The target is a CPXCG motif-containing cysteine-rich protein from Pseudomonadota: MATTIENYFQPGWRDQLHTCAACEWKGSSRAMVMELDEDATEYDCPVCENPMLVVLHPDLAQVRAAAAEGNAEAQEQLDIVASAPRPE

The starting binder is a nanobody, numbered sequentially along its chain rather than by an antibody scheme: QVQLQESGGGLVQAGGSLRLSCAASGSIISSMAMGWYRQAPGKQRELVAVIYEGNKRSADSVKGRFTISRDNAKNTVYLQMDSLRPEDTAVYYCNAWNPALGGIEYWGQGTQVTVSS

The predicted pose of the binder on its target:
């Protein structure tokens, strides 16, 4: 079963080791095959592409909270929001 | 504001190699997903390869032949294309997308790749 990360800014999720339920490959999300969707990123086993990890994308409230706690990635996301061009 | 500029396209013989570059300017962060798409005449634009925080994904049609890479110090993404085939002929577009905020996308103008038989 795929593991779900609901707090995008949770420390260390990128380095956690997972074992593929289908083929027993083991590794972190850094070695997985990723698929980007609007609301989440899915990470699949590199051997058989079985889904292993789903990371929910943060909403603005989560980004603001993480930035207030000193998370540098979250602060960069706030800077992008403040300067982003309008969609056409 | 992110601006993307592709380079490295051109005419190449089948079996040959080509390296595309996509230079990003303006405000960019290393956590953006960056990728290459292509569109041949009369076809829909399709994903070729994407890189996000070191994770890579390629379309099945190019696996083993094309390699995406990223140099964060130069704000540049590369597509190394080997064993080129005539069906790889297309306009290749660089794309950047911010997954953390759900939908801010940036596109380059495209670079033509033509593979002759």
């Amino acid at each position: 079963m795929a593991t779900t990360i609901e707090n995008y800014f949770q420390p260390g999720w990128r380095d956690q080791l997972h074992t593929c339920a289908a083929c027993e490959w083991k590794g972190s999300s850094r070695a997985m095959v990723m698929e980007l969707d609007e609301d989440a990123t899915e990470y699949d086993c590199p051997v058989c592409e079985n889904p292993m990890l789903v990371v929910l994308h943060p909403d603005l409230a989560q980004v603001r909270a993480a930035a207030a706690e000193g998370n540098a990635e979250a602060q960069e996301q706030l800077d992008i929001v403040a300067s982003a061009p309008r969609p056409e | 504001q992110v601006q993307l500029q592709e380079s490295g396209g051109g005419l190449v013989q089948a079996g040959g190699s080509l390296r595309l570059s996509c230079a990003a300017s303006g405000s960019i962060i290393s956590s953006m997903a960056m990728g290459w798409y292509r569109q041949a005449p009369g076809k829909q634009r399709e994903l070729v390869a994407v890189i996000y925080e070191g994770n890579k994904r390629s379309a099945d049609s190019v696996k083993g032949r094309f390699t995406i890479s990223r140099d964060n110090a130069k704000n540049t993404v590369y597509l190394q294309m080997d064993s080129l085939r005539p069906e790889d002929t297309a306009v290749y577009y660089c794309n950047a997308w911010n997954p953390a905020l759900g939908g801010i996308e940036y596109w380059g103008q495209g670079t033509q790749v033509t593979v002759s038989s």

The site has two sides. The binder's CDR2 lies against the target strand carrying V33, M34 and L36, and reaches nearby Y8 and R14. CDR1 and CDR3 meet the target helix bearing E73, E76, Q77, I80 and V81, with CDR3 also touching L36, H57 and P58. Every structure and every change in binding here comes from computation, not from experiment.

We begin in CDR3 with G102W, and predicted affinity holds level. Neither the glycine nor the tryptophan makes a lasting contact with the target. Binder I104 picks up target A84, while CDR1 loses contacts with the helix. The starting design remains the running best.

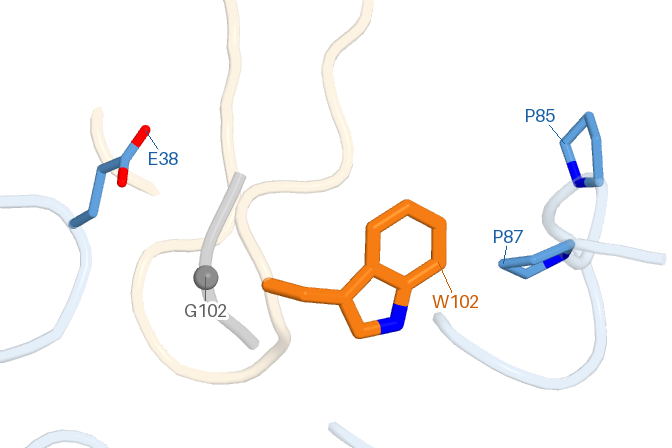
G102W, with the old side chain gray, the new one orange, and target E38, P85 and P87 blue. Throughout, dashed lines are the polar contacts of just the one model drawn; the text follows the consensus of the predictions, so the two can differ.

S31L, in CDR1, also leaves predicted affinity about where it was. The serine touches target E73 and hydrogen-bonds to Q77, whereas leucine rests against E76, Q77 and I80. Binder I29 loses E76 and I80 at the same time, so one residue may simply be taking over from another.

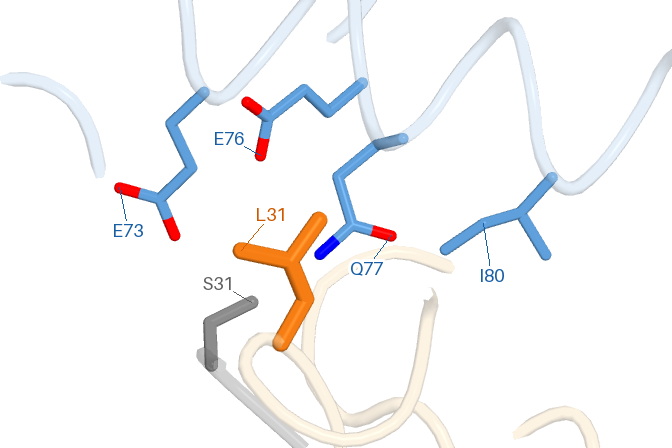
S31L beside target E73, E76, Q77 and I80.

With S31D, predicted affinity falls, and the binder has no reliable placement. There are no new contacts to read, but aspartate would bring negative charge close to target E73 and E76, making repulsion a plausible cause.

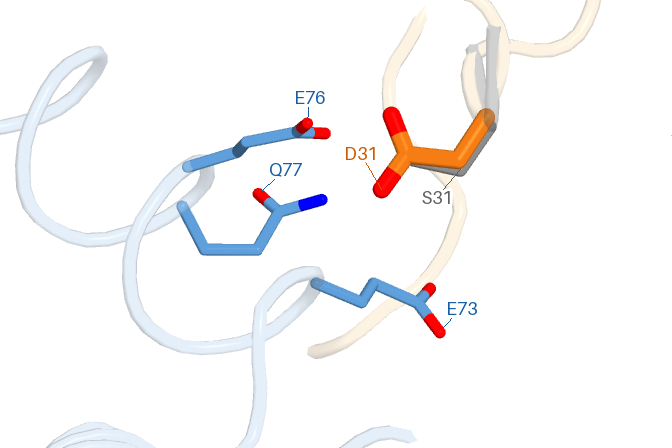
S31D laid onto the earlier pose, near target E73, E76 and Q77.

Moving to CDR2, Y52F makes little difference to predicted affinity. Removing the hydroxyl costs the hydrogen bond to target Y8, and the contact with T41 goes too, but the ring stays against M34 and L36. The hydroxyl appears dispensable, and we keep the starting design.

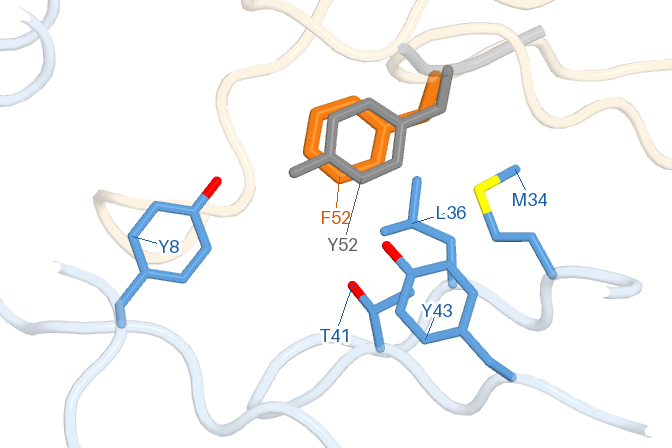
Y52F among target Y8, M34, L36, T41 and Y43.

The variant I29E/Y52F/R57L lowers predicted affinity and leaves the docking uncertain. In the running best, binder I29 lies against target E76 and I80, and binder R57 against V33. Since Y52F is tolerated alone, suspicion shifts to the other replacements, particularly a glutamate beside an acidic helix, though we cannot separate them.

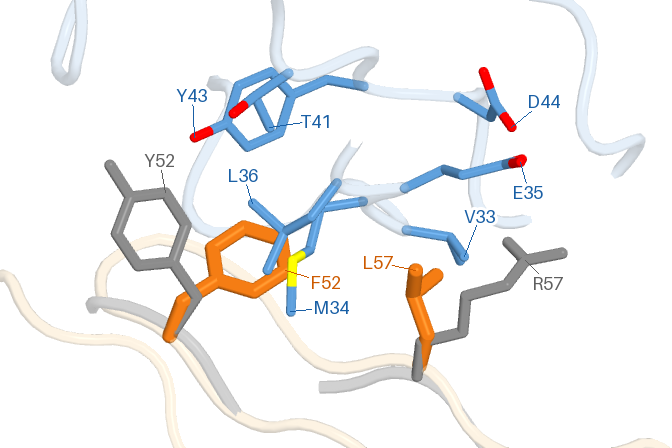
Y52F and R57L laid onto the earlier pose, along target V33 to L36, T41, Y43 and D44.

Back in CDR3, we try P99L, and predicted affinity rises. Both side chains touch target L36 and H57, and the proline's backbone hydrogen bond to H57 is actually lost. Leucine may fill this partly hydrophobic spot better or free the loop, but the contacts alone do not explain the gain. This variant becomes the running best.

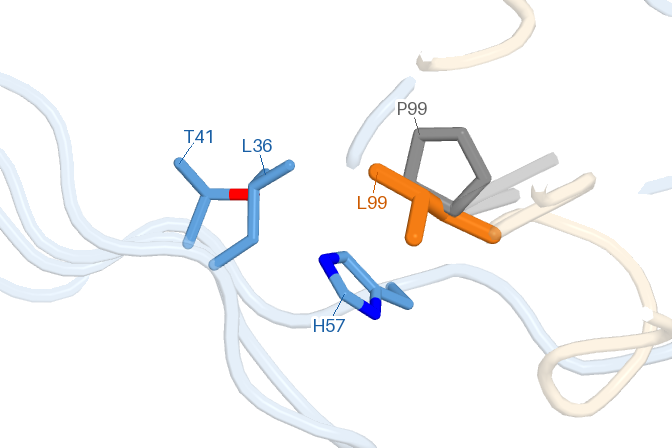
P99L next to target L36, T41 and H57.

For E53K/N55Y/L99D, predicted affinity falls sharply, with no dependable pose. Binder E53 had a salt bridge to target R14, which lysine would turn into a meeting of like charges. Tyrosine replaces a small residue bonded to the backbone of target S29, R30 and M32, and aspartate puts charge against target L36. Any of these could be responsible.

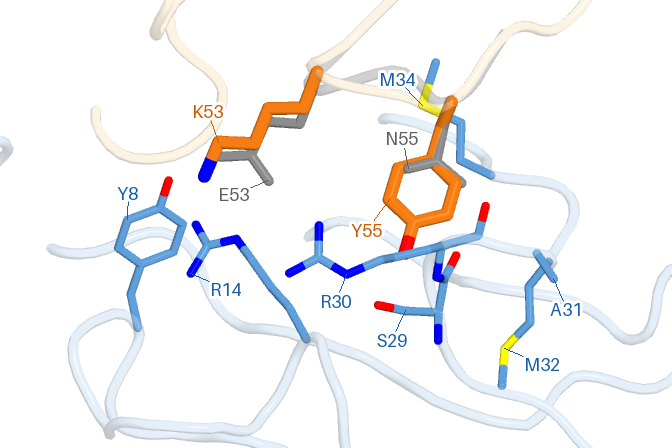
N55Y and E53K laid onto the earlier pose, near target Y8, R14, S29 to M32 and M34.

S31R/Y52S/N55F likewise brings a steep fall in predicted affinity, and the binder finds no settled position. Arginine replaces a serine now hydrogen-bonded to target E73, position 52 loses the ring that covered M34 and L36, and a bulky ring again arrives at 55. Crowding and lost packing are both possible, and neither is isolated.

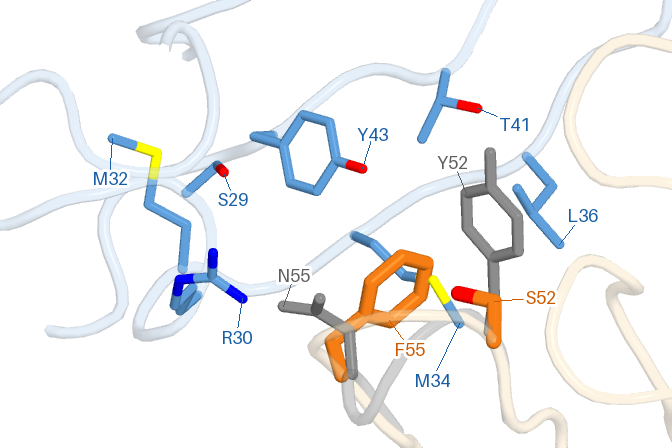
N55F and Y52S laid onto the earlier pose, near target S29, R30, M32, M34, L36 and Y43.

Taking E53L alone, predicted affinity falls and the pose becomes unreliable. The glutamate sits between an attraction to target R14 and a potential repulsion from E73. Leucine removes both, which suggests the salt bridge is worth more than the repulsion costs.

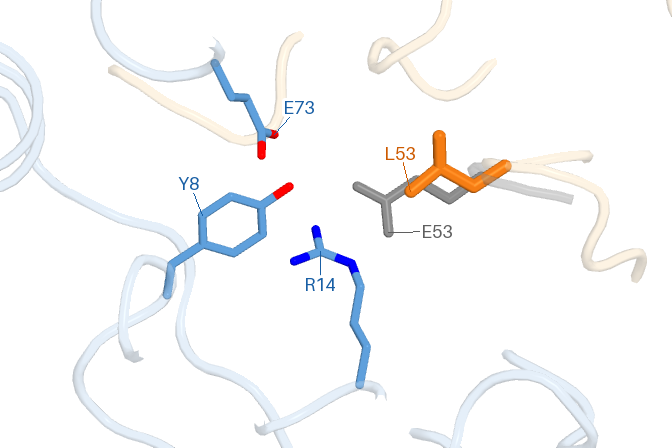
E53L with target Y8, R14 and E73.

After N55A, predicted affinity is essentially unchanged. Asparagine's hydrogen bonds to the backbone of target S29, R30 and M32 give way to a backbone-to-backbone bond with R30, and the alanine nestles against M34 and Y43. A small side chain seems sufficient, but the running best still carries only P99L.

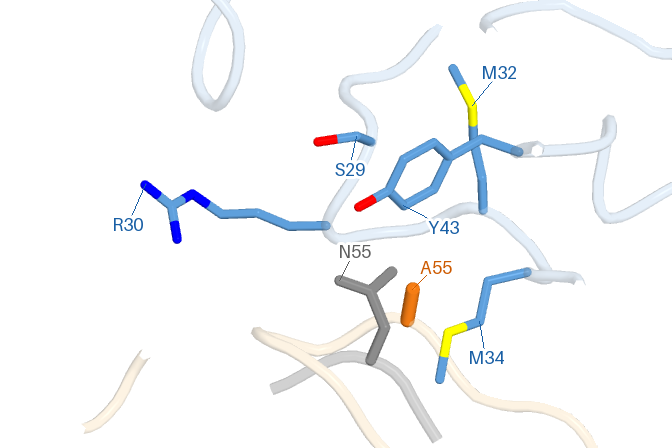
N55A beside target S29, R30, M32, M34 and Y43.

Next comes W97K/A100P/G102T, all in CDR3, and predicted affinity rises substantially. Lysine gives up the tryptophan's contacts with target L36, D37 and E38. Proline keeps the alanine's contacts with P58 and Q77 and adds Y8, while threonine reaches H57, where glycine had no steady partner. The backbones of binder L99 and L101 now hydrogen-bond to target Q77, although binder I29 leaves the helix. A stiffer, better seated loop is a reasonable reading, but credit belongs to the set. We carry all three forward.

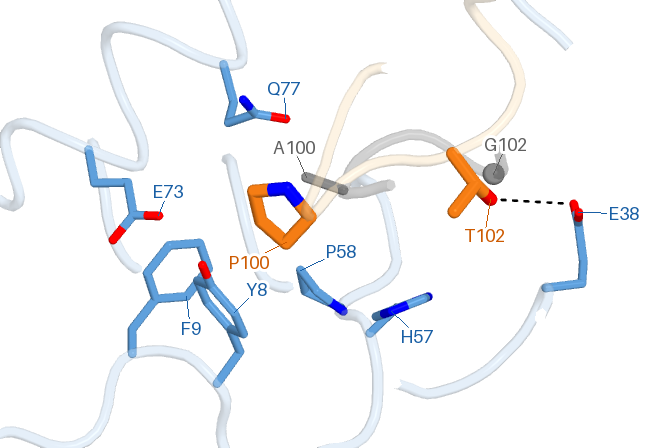
A100P and G102T amid target Y8, F9, E38, H57, P58, E73 and Q77.

L101R makes predicted affinity fall. The leucine lies against target D59, L60, V63 and Q77. Arginine instead settles by H57 and D59 and bonds to the backbone of H57 and P58, while binder L99 and residue 101 both lose their backbone bonds to Q77. The new polar contacts apparently cannot replace that anchoring and the hydrophobic fit.

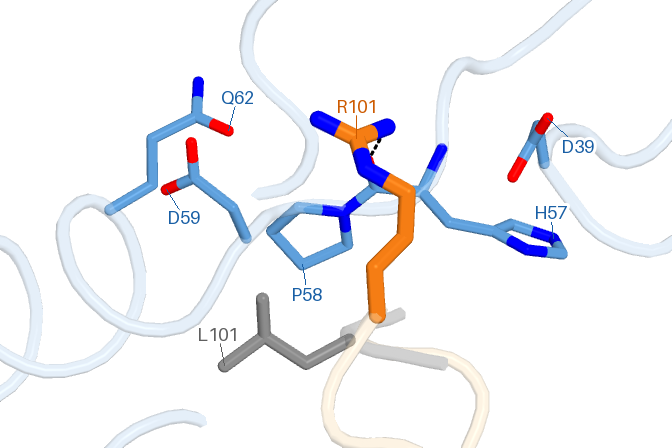
L101R, with the old binder laid onto the new pose, near target D39, H57, P58, D59 and Q62.

Predicted affinity also falls with G103L. Neither residue contacts the target consistently, and binder L101 loses its packing against target Q77. The effect may run through the shape of the loop, but the contacts say little about why.

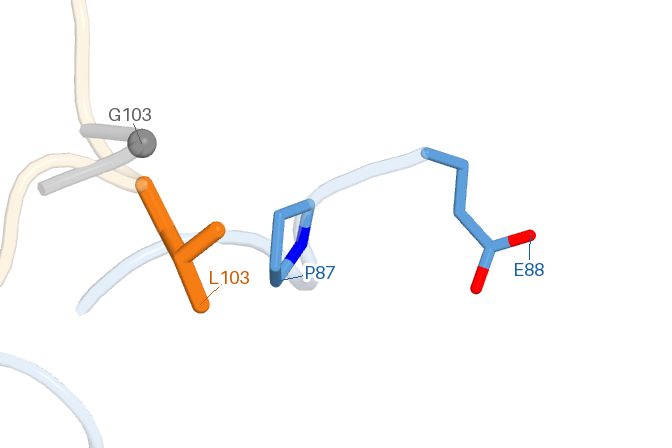
G103L near target P87 and E88.

We return to N55A, now with the altered CDR3, and predicted affinity rises. As before, alanine trades asparagine's hydrogen bonds for a backbone bond to target R30 and touches M34 and Y43. This time binder K56 also pairs its backbone with target M32, binder E53 packs against R14, and binder I28 reaches I80. The smaller residue may let CDR2 settle more snugly, a benefit that seems to depend on the rest of the design. It joins the running best.

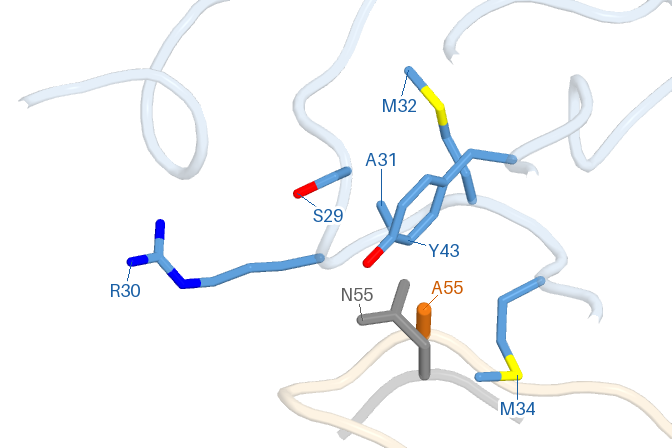
N55A against target S29 to M32, M34 and Y43.

G103F leaves predicted affinity much the same. Glycine only grazes target P87, and phenylalanine only grazes V81. Given the leucine result, bulk alone cannot explain what happens at this position, and the glycine stays.

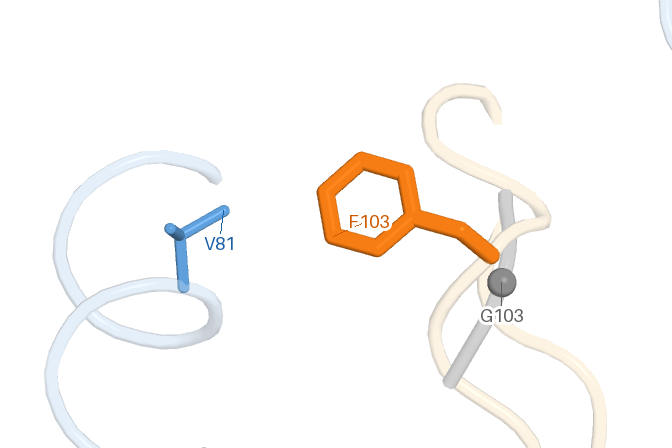
G103F near target V81.

With P100S, predicted affinity falls a long way. Proline fits against target Y8, P58 and Q77, whereas serine keeps only P58. Binder L99 loses its backbone bond to Q77 and binder L101 lets go of V63, and new contacts in CDR1 and CDR2 do not compensate. Proline probably supplies both a nonpolar surface and a constraint that positions its neighbors.

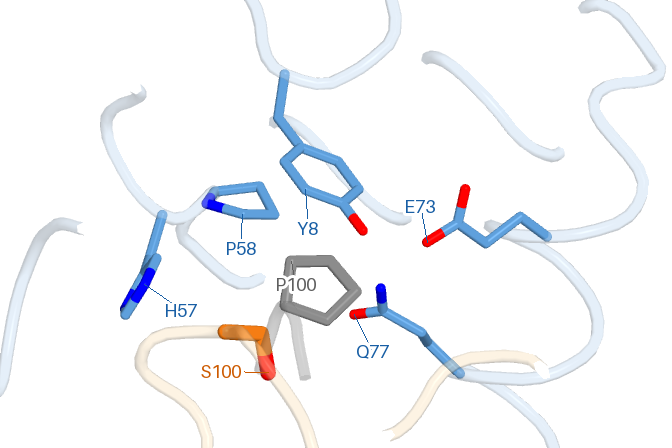
P100S among target Y8, H57, P58, E73 and Q77.

The best design overall carries N55A/W97K/P99L/A100P/G102T, with a confidently modelled interface and a predicted affinity far above the start: QVQLQESGGGLVQAGGSLRLSCAASGSIISSMAMGWYRQAPGKQRELVAVIYEGAKRSADSVKGRFTISRDNAKNTVYLQMDSLRPEDTAVYYCNAKNLPLTGIEYWGQGTQVTVSS

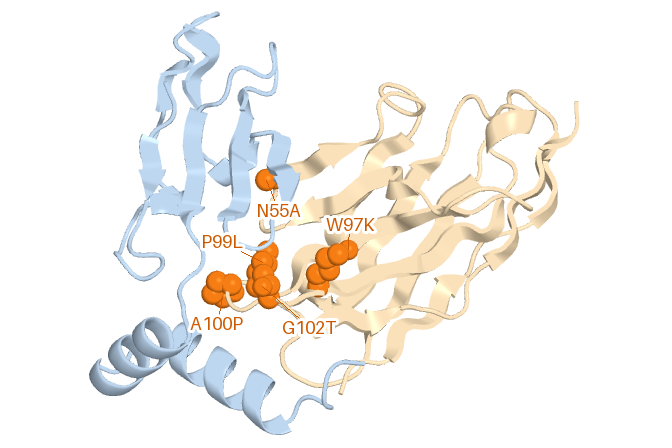
The final complex, with the target pale blue, the binder pale orange, and side chains that differ from the start as orange spheres.

So what does this target want? The predictions favor a CDR3 with a nonpolar core: leucine at 99 against target L36 and H57, proline at 100 against Y8 and P58, and leucine at 101 against L60 and V63. Target Q77 ties that loop down through hydrogen bonds to binder N98 and the backbone at 99 and 101. Lysine at 97 and threonine at 102 belong to the favored combination, though their separate worth is unknown.

In CDR2, the predictions favor glutamate at 53 for target R14 and, with this CDR3, alanine at 55 beside M34 and Y43. Either tyrosine or phenylalanine serves at 52, over target M34. They argue against aspartate at 31 facing the acidic helix, leucine at 53 or 103, serine at 100 and arginine at 101. Large rings at 55 are suspect, though seen only in combinations, and large rings at 102 or 103 bring no predicted gain.